The starting design was a nanobody modelled against a CHAD domain-containing protein from an unclassified Nitrospirota bacterium.

Target: MAENVVRGKSLAAVASDIADGFVYLNPLVIKDFPTDIYKDLHNQMRKLQTAIRTDKFPSHDQTAIRNRNMRLQRLHQAIVVLQNSARVKKIIL

Starting nanobody: QVQLQESGGGLVQAGGSLRLSCAASGRIESIYFVGWFRQAPGKEREFVATILWGDGKTYYTDSVKGRFTISRDNAKNTVYLQMNSLKPDDTAVYYCAALSLVQPPSNPNEPLDYWGQGTQVTVSS

Predicted complex (target, then binder):
Amino acid sequence: MAENVVRGKSLAAVASDIADGFVYLNPLVIKDFPTDIYKDLHNQMRKLQTAIRTDKFPSHDQTAIRNRNMRLQRLHQAIVVLQNSARVKKIIL
Amino acid sequence: QVQLQESGGGLVQAGGSLRLSCAASGRIESIYFVGWFRQAPGKEREFVATILWGDGKTYYTDSVKGRFTISRDNAKNTVYLQMNSLKPDDTAVYYCAALSLVQPPSNPNEPLDYWGQGTQVTVSS
Repeated sequence: MAENVVRGKSLAAVASDIADGFVYLNPLVIKDFPTDIYKDLHNQMRKLQTAIRTDKFPSHDQTAIRNRNMRLQRLHQAIVVLQNSARVKKIIL
Repeated sequence: QVQLQESGGGLVQAGGSLRLSCAASGRIESIYFVGWFRQAPGKEREFVATILWGDGKTYYTDSVKGRFTISRDNAKNTVYLQMNSLKPDDTAVYYCAALSLVQPPSNPNEPLDYWGQGTQVTVSS
């Protein structure tokens, strides 16, 4: 079983947890945080998307292809949530 | 599930210093952020500072940058807020909070936040 909870995390680890489907970004909590956290989390999620896109494509492994595509989609959905919350607060990402 | 105990508040003259402590206990592995918020009389609660357990990165609200320093003691599960160059505008009840930035899919009803009882900081002119 994957661990769904760990003691304290970096924002890079949060991005990885989002990609792997362990957690969802919660707009009700993030609305109270400062601009710097918005920008840093956005950067970490975009950085991870780029890393996944540039990694060696697993041409002969259908399970790995599905996993890669799911990770990219989960990050995209989380980026949309963060962007929508940032727009309401007039934060430029 | 998670218990937070603040200490270190009090009355201090403008320009003075205080150090707040927040001891965390219980099931702290479910918590992504631990930090400080404050609420002055007649105002909404506002974010002050946080430190991320994973890498120790710190974040501050603009009004306290350069004056307040957040730190942690890994061995004691304790977060500190060193407050220097205090101003009357810093007068507030200071709350330690343990917040989840994200919600686990497996526990949608799990609380996303835990709060201490607060400690009063009063800065006189």

All structures and binding effects described here were inferred by computation, not observed. Numbering runs sequentially along each chain rather than following an antibody scheme.

The nanobody's CDR3 lay along target residues F22 to N26, pairing backbone to backbone with the Y24 and N26 positions. CDR1 and CDR2 covered the target's R7 to L11 stretch, while binder K57, Y59 and K65 met the acidic helix bearing target D36 and D40. Each trial mutated the nanobody and was compared with the parent, the best design up to that point.

## Trial 1

Y32D replaced a CDR1 tyrosine that touched target K9 and V14 and hydrogen-bonded to D17. P105V replaced a CDR3 proline resting on target F22, V23 and Y24. The pair was predicted to stabilize the complex greatly and became the parent. Binder D32 made little contact, but V105 kept the packing and added a backbone hydrogen bond to target F22. Unlike proline, valine has an amide hydrogen to donate, which probably extended the backbone pairing.

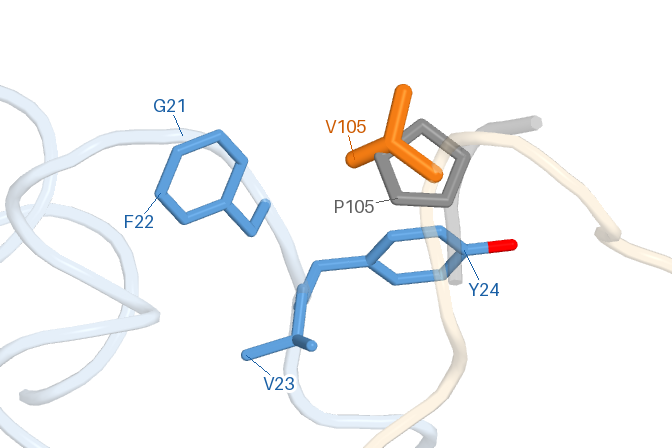
P105V beside target F22, V23 and Y24, with the old side chain gray, the new one orange and target residues blue. Here and below, any dashes link polar atoms that lie close in one sampled model; the text counts only contacts that most of the models share.

## Trial 2

Q103L removed a side-chain hydrogen bond to target N26, and P104W replaced a proline that grazed target F22 to Y24. The variant was predicted to bind worse and was dropped. Both new residues packed against the target, but binder V102 lost target I18 and binder L112 lost V29, suggesting that the added bulk shifted CDR3.

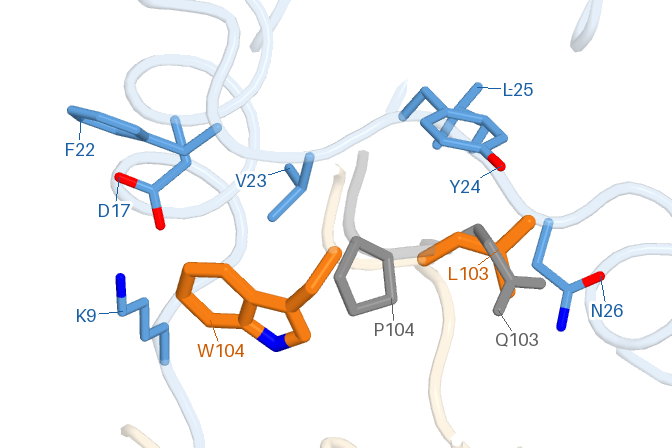
Q103L and P104W with target F22 to N26.

## Trial 3

L99I altered a leucine lying against target F33, and S100L a serine with only faint contact to target V29 and F33. A much weaker binder was expected, so the parent stayed. Binder I99 still met target F33 and L100 merely brushed V29, leaving no evident cause in the contacts.

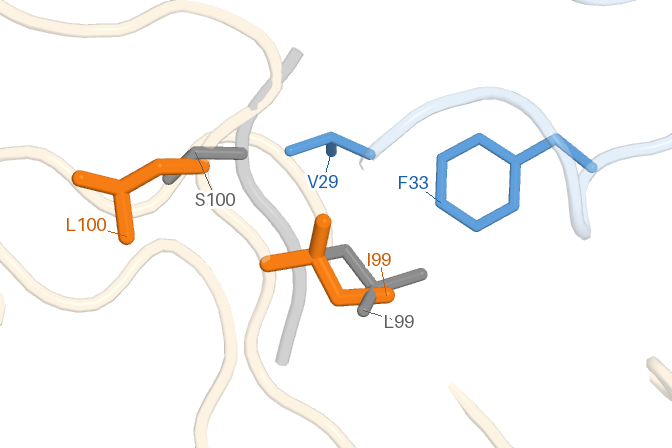
L99I and S100L near target V29 and F33.

## Trial 4

D32Q changed an aspartate that skimmed target K9 and V14, while D113T changed one lying close to the target's own D32. This design was predicted to bind better and was carried forward. Binder Q32 remained peripheral, and T113 packed against target V29. Relief of repulsion between like charges was a plausible contributor.

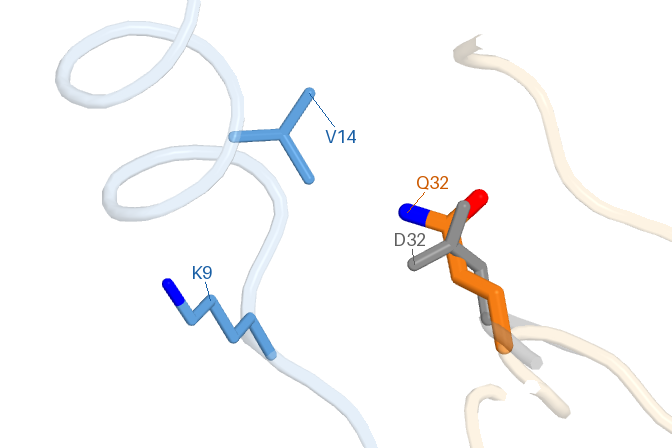
D32Q near target K9 and V14.

## Trial 5

L101M replaced a leucine nestled against target I30, F33 and I37, and P108W a proline just reaching target Y24. Together they were predicted to destabilize the complex and were not kept. Binder M101 traded target I37 for L41, and W108 gained nothing. Flexible methionine may have fitted this hydrophobic patch less well than a branched side chain.

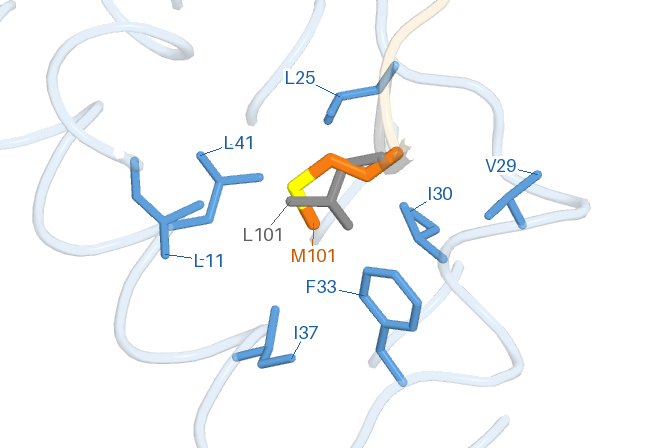
L101M among target I30, F33, I37 and L41.

## Trial 6

F33Y added a hydroxyl to the binder ring that touched target F33 and I37. Y59H replaced a tyrosine that lay on target D36, I37 and D40 and hydrogen-bonded to D40. Predicted binding was far worse, and the parent was retained. Binder Y33 kept its contacts, but H59 lost D40, probably because histidine is too short to reach it.

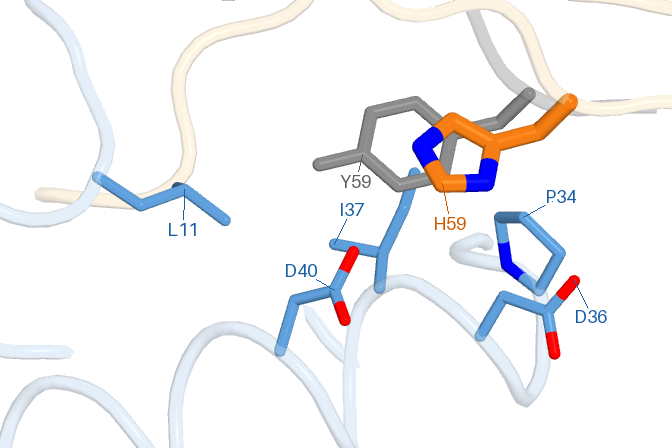
Y59H beside target D36, I37 and D40.

## Trial 7

F33I removed the binder's ring from target F33 and I37, and K57Y removed the lysine in a salt bridge with target D40. The mutations were predicted to destabilize the complex severely and were discarded. Binder I33 no longer reached target I37, Y57 found no lasting partner, and L101 lost its backbone bond to target N26. Poorer packing and the missing charge pair could both have mattered.

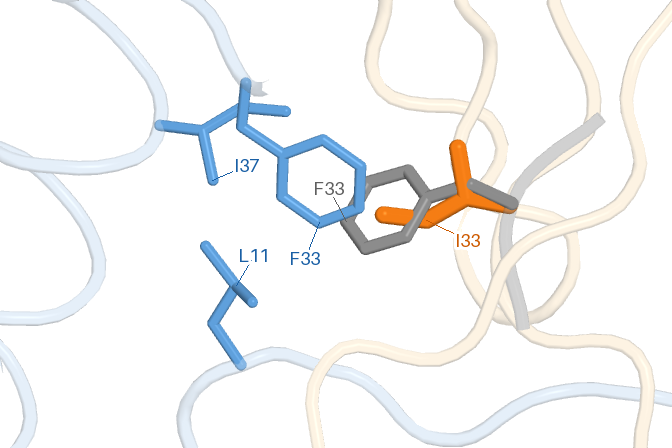
F33I with target L11, F33 and I37.

## Trial 8

V102M enlarged a valine set against target I18, V23, Y24 and L25, and T113M a threonine on target V29. The result was expected to be a far weaker binder and was set aside. Binder M102 reached target V14 but left Y24, while M113 stayed on V29. Longer side chains may have crowded sites suited to compact ones.

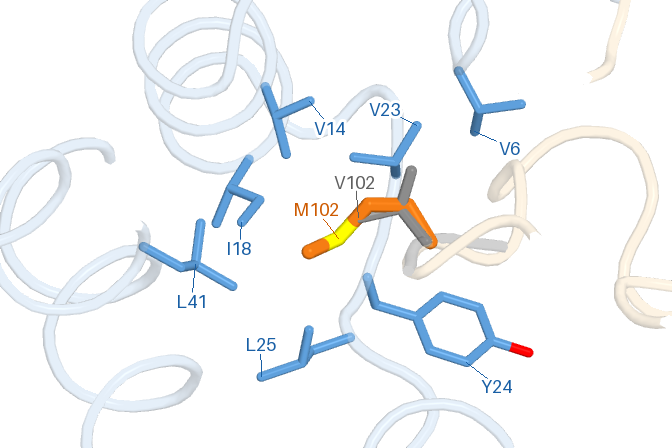
V102M among target V14, I18, V23, Y24 and L25.

## Trial 9

E29Q neutralized a glutamate at the fringe of target R7, and F33M replaced the binder phenylalanine on target F33 and I37. The parent stood, as this variant was predicted to bind worse. Binder Q29 stayed marginal and M33 kept both partners, although binder L52 and T113 slipped off target S10 and V29, respectively. Methionine perhaps supported the interface less firmly than a rigid ring.

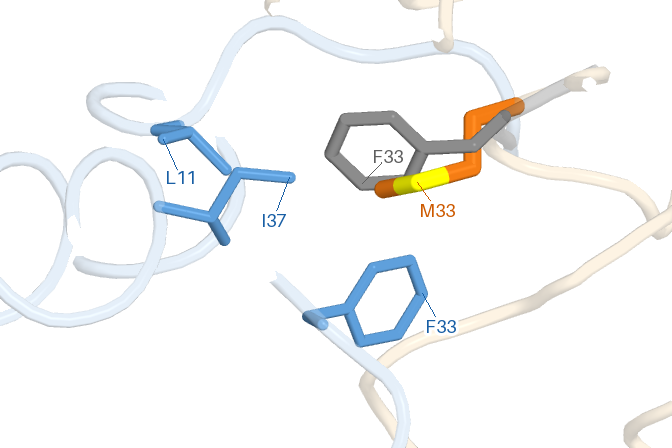
F33M with target L11, F33 and I37.

## Trial 10

I28L changed a residue touching target R7, and Y59S removed the ring spanning target D36, I37 and D40. A large destabilization was predicted, and neither was kept. Binder L28 moved to target V6. Binder S59 touched target P34 and hydrogen-bonded to D36 but lost I37 and D40, so a small polar residue apparently could not substitute for tyrosine.

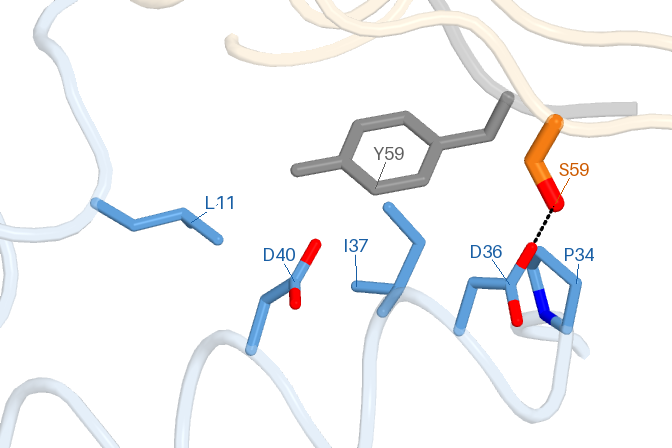
Y59S with target P34, D36, I37 and D40.

## Trial 11

I31L and P104F altered residues that only brushed the target, the first at R7 and G8 and the second at F22 to Y24. The variant was predicted to bind about as well as the parent, which remained in place. Binder L31 stayed peripheral, while F104 packed against target N4, V6, R7 and V23. Loss of the hydrogen bond from binder Q103 to target N26 may have offset that gain.

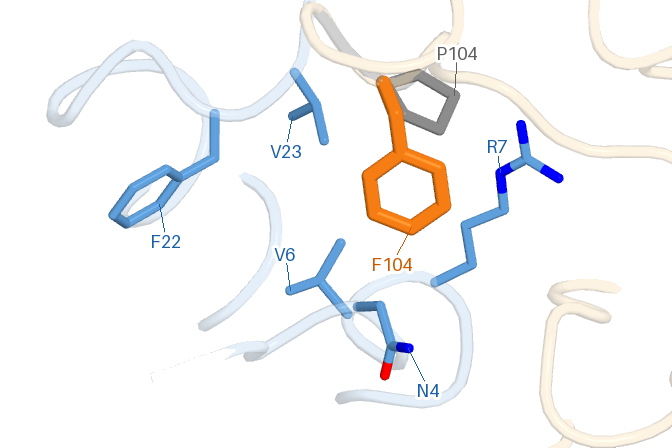
P104F with target N4, V6, R7 and V23.

## Trial 12

L52V shortened a leucine on target S10 and L11, and D55E lengthened an aspartate on target S10. This pair was expected to give a weaker binder and went no further. Binder E55 still met S10, but V52 lost L11, probably giving up useful hydrophobic contact.

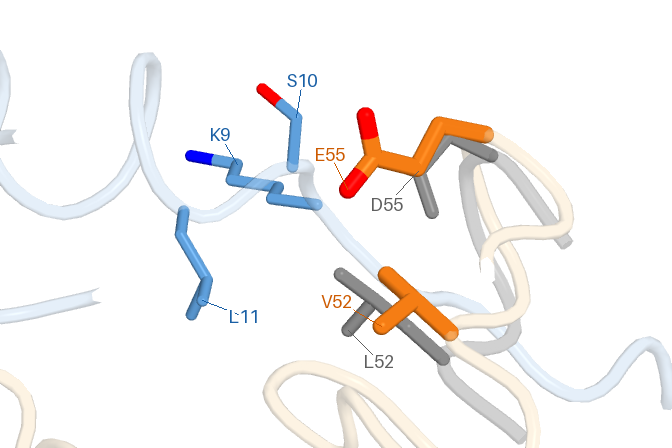
L52V and D55E beside target K9, S10 and L11.

## Trial 13

L101I changed the leucine on target I30, F33 and I37, and Q103M the glutamine that lay on target Y24 and hydrogen-bonded to N26. The combination was predicted to stabilize the complex and became the new parent. Both positions kept their backbone bonds. Binder I101 held target I30 and F33, M103 packed on Y24 and N26, and binder F37 and L99 gained target F33 and V29, respectively. Isoleucine's preference for an extended backbone may have helped, though neither mutation was tested alone.

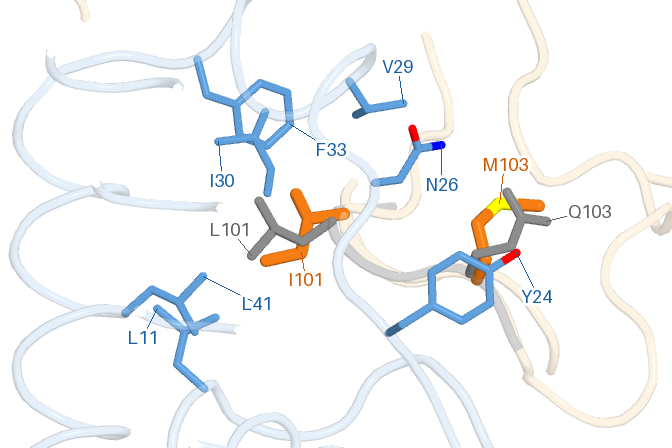
L101I and Q103M with target Y24, N26, I30 and F33.

## Trial 14

T50R replaced a threonine barely reaching target I37, and I101V trimmed the isoleucine on target I30 and F33. The design was predicted to bind far worse and was rejected. No reliable pose emerged, so any explanation is tentative, but a large charged residue near hydrophobic target I37 could have been disruptive.

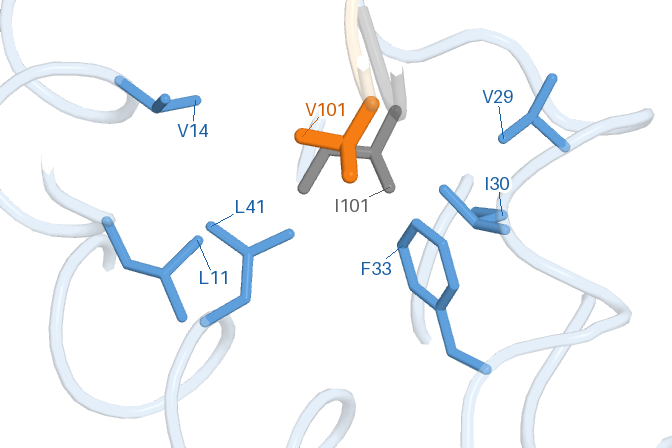
I101V near target V29, I30 and F33.

## Trial 15

F33A stripped the binder's ring from target F33 and I37, and Y59D replaced the tyrosine on target D36, I37 and D40. The expectation was a much weaker binder, leaving the parent unchanged. The complex could not be modelled with confidence. Removing two rings and placing an acid beside two target aspartates were both plausible causes.

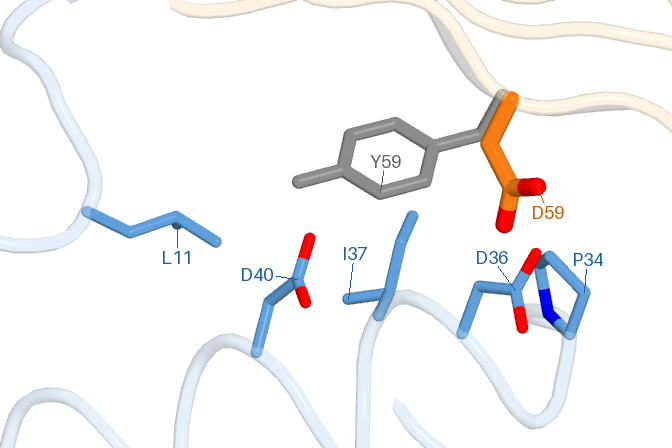
Y59D, laid onto the parent's pose, with target D36, I37 and D40.

## Trial 16

Y59H changed the tyrosine hydrogen-bonded to target D40, and T113V a threonine that now only skimmed target V29. The pair was predicted to destabilize the complex sharply and was not adopted. Binder V113 packed on V29, but H59 again lost D40, and the salt bridge from binder K65 to target D36 disappeared. The recurrence pointed toward a need for tyrosine's reach.

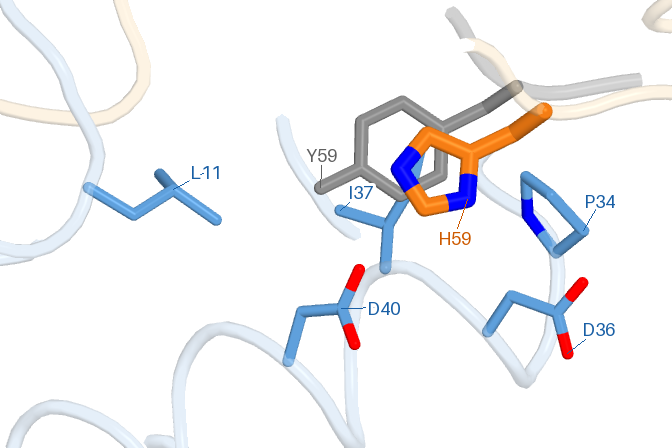
Y59H with target D36, I37 and D40.

## Trial 17

E29R reversed a charge at the edge of target R7, and I101L restored leucine where isoleucine touched target I30 and F33. The variant was predicted to bind much worse, so the parent was kept. Binder R29 remained close to R7, where it may have been repelled, and L101 lost target I30. Their separate shares were unresolved.

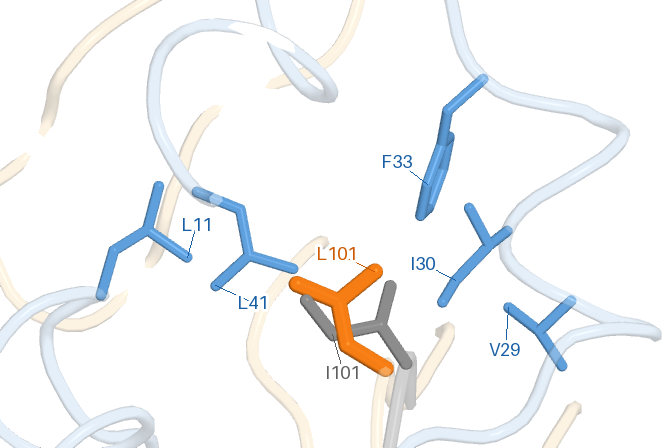
I101L near target V29, I30 and F33.

## Trial 18

V105P restored proline in place of the valine paired with target F22, and L112Y replaced a leucine without persistent target contact. A weaker binder was expected, and the mutations were dropped. Binder Y112 only grazed target N26 and V29. Binder P105 lost the backbone bond and most of its packing, consistent with the value of an amide hydrogen here.

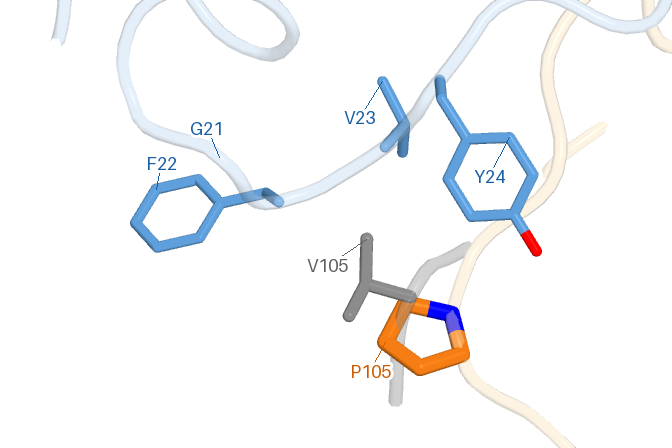
V105P beside target F22, V23 and Y24.

## The final design and the target's preferences

The best design came from trial 13 and differed from the start by Y32Q, L101I, Q103M, P105V and D113T. It was predicted to bind far better than the start, with a confidently modelled interface.

Final nanobody: QVQLQESGGGLVQAGGSLRLSCAASGRIESIQFVGWFRQAPGKEREFVATILWGDGKTYYTDSVKGRFTISRDNAKNTVYLQMNSLKPDDTAVYYCAALSIVMPVSNPNEPLTYWGQGTQVTVSS

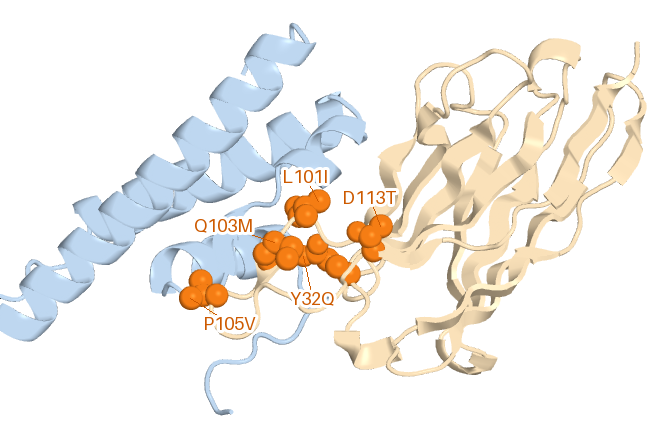
The final complex, with the target pale blue, the binder pale orange and side chains that differ from the start as orange spheres.

The predictions favored an extended CDR3 whose residues 101, 103 and 105 bond to the target backbone at N26, Y24 and F22. Branched hydrophobic residues suited binder positions 101, 102 and 105, with methionine at 103. The target's hydrophobic patch around L11, I30, F33 and I37 was best covered by binder F33, L52, L99 and I101. Its acidic helix favored tyrosine at binder position 59, flanked by K57 and K65 for salt bridges to D40 and D36.

Because mutations came in pairs, individual preferences remain inferences. The predictions argued against proline at binder position 105, an acid at 113 near target D32, shorter residues at 52 or 59, and replacement of binder F33. Extra bulk in CDR3 was generally not rewarded, even when it added contacts.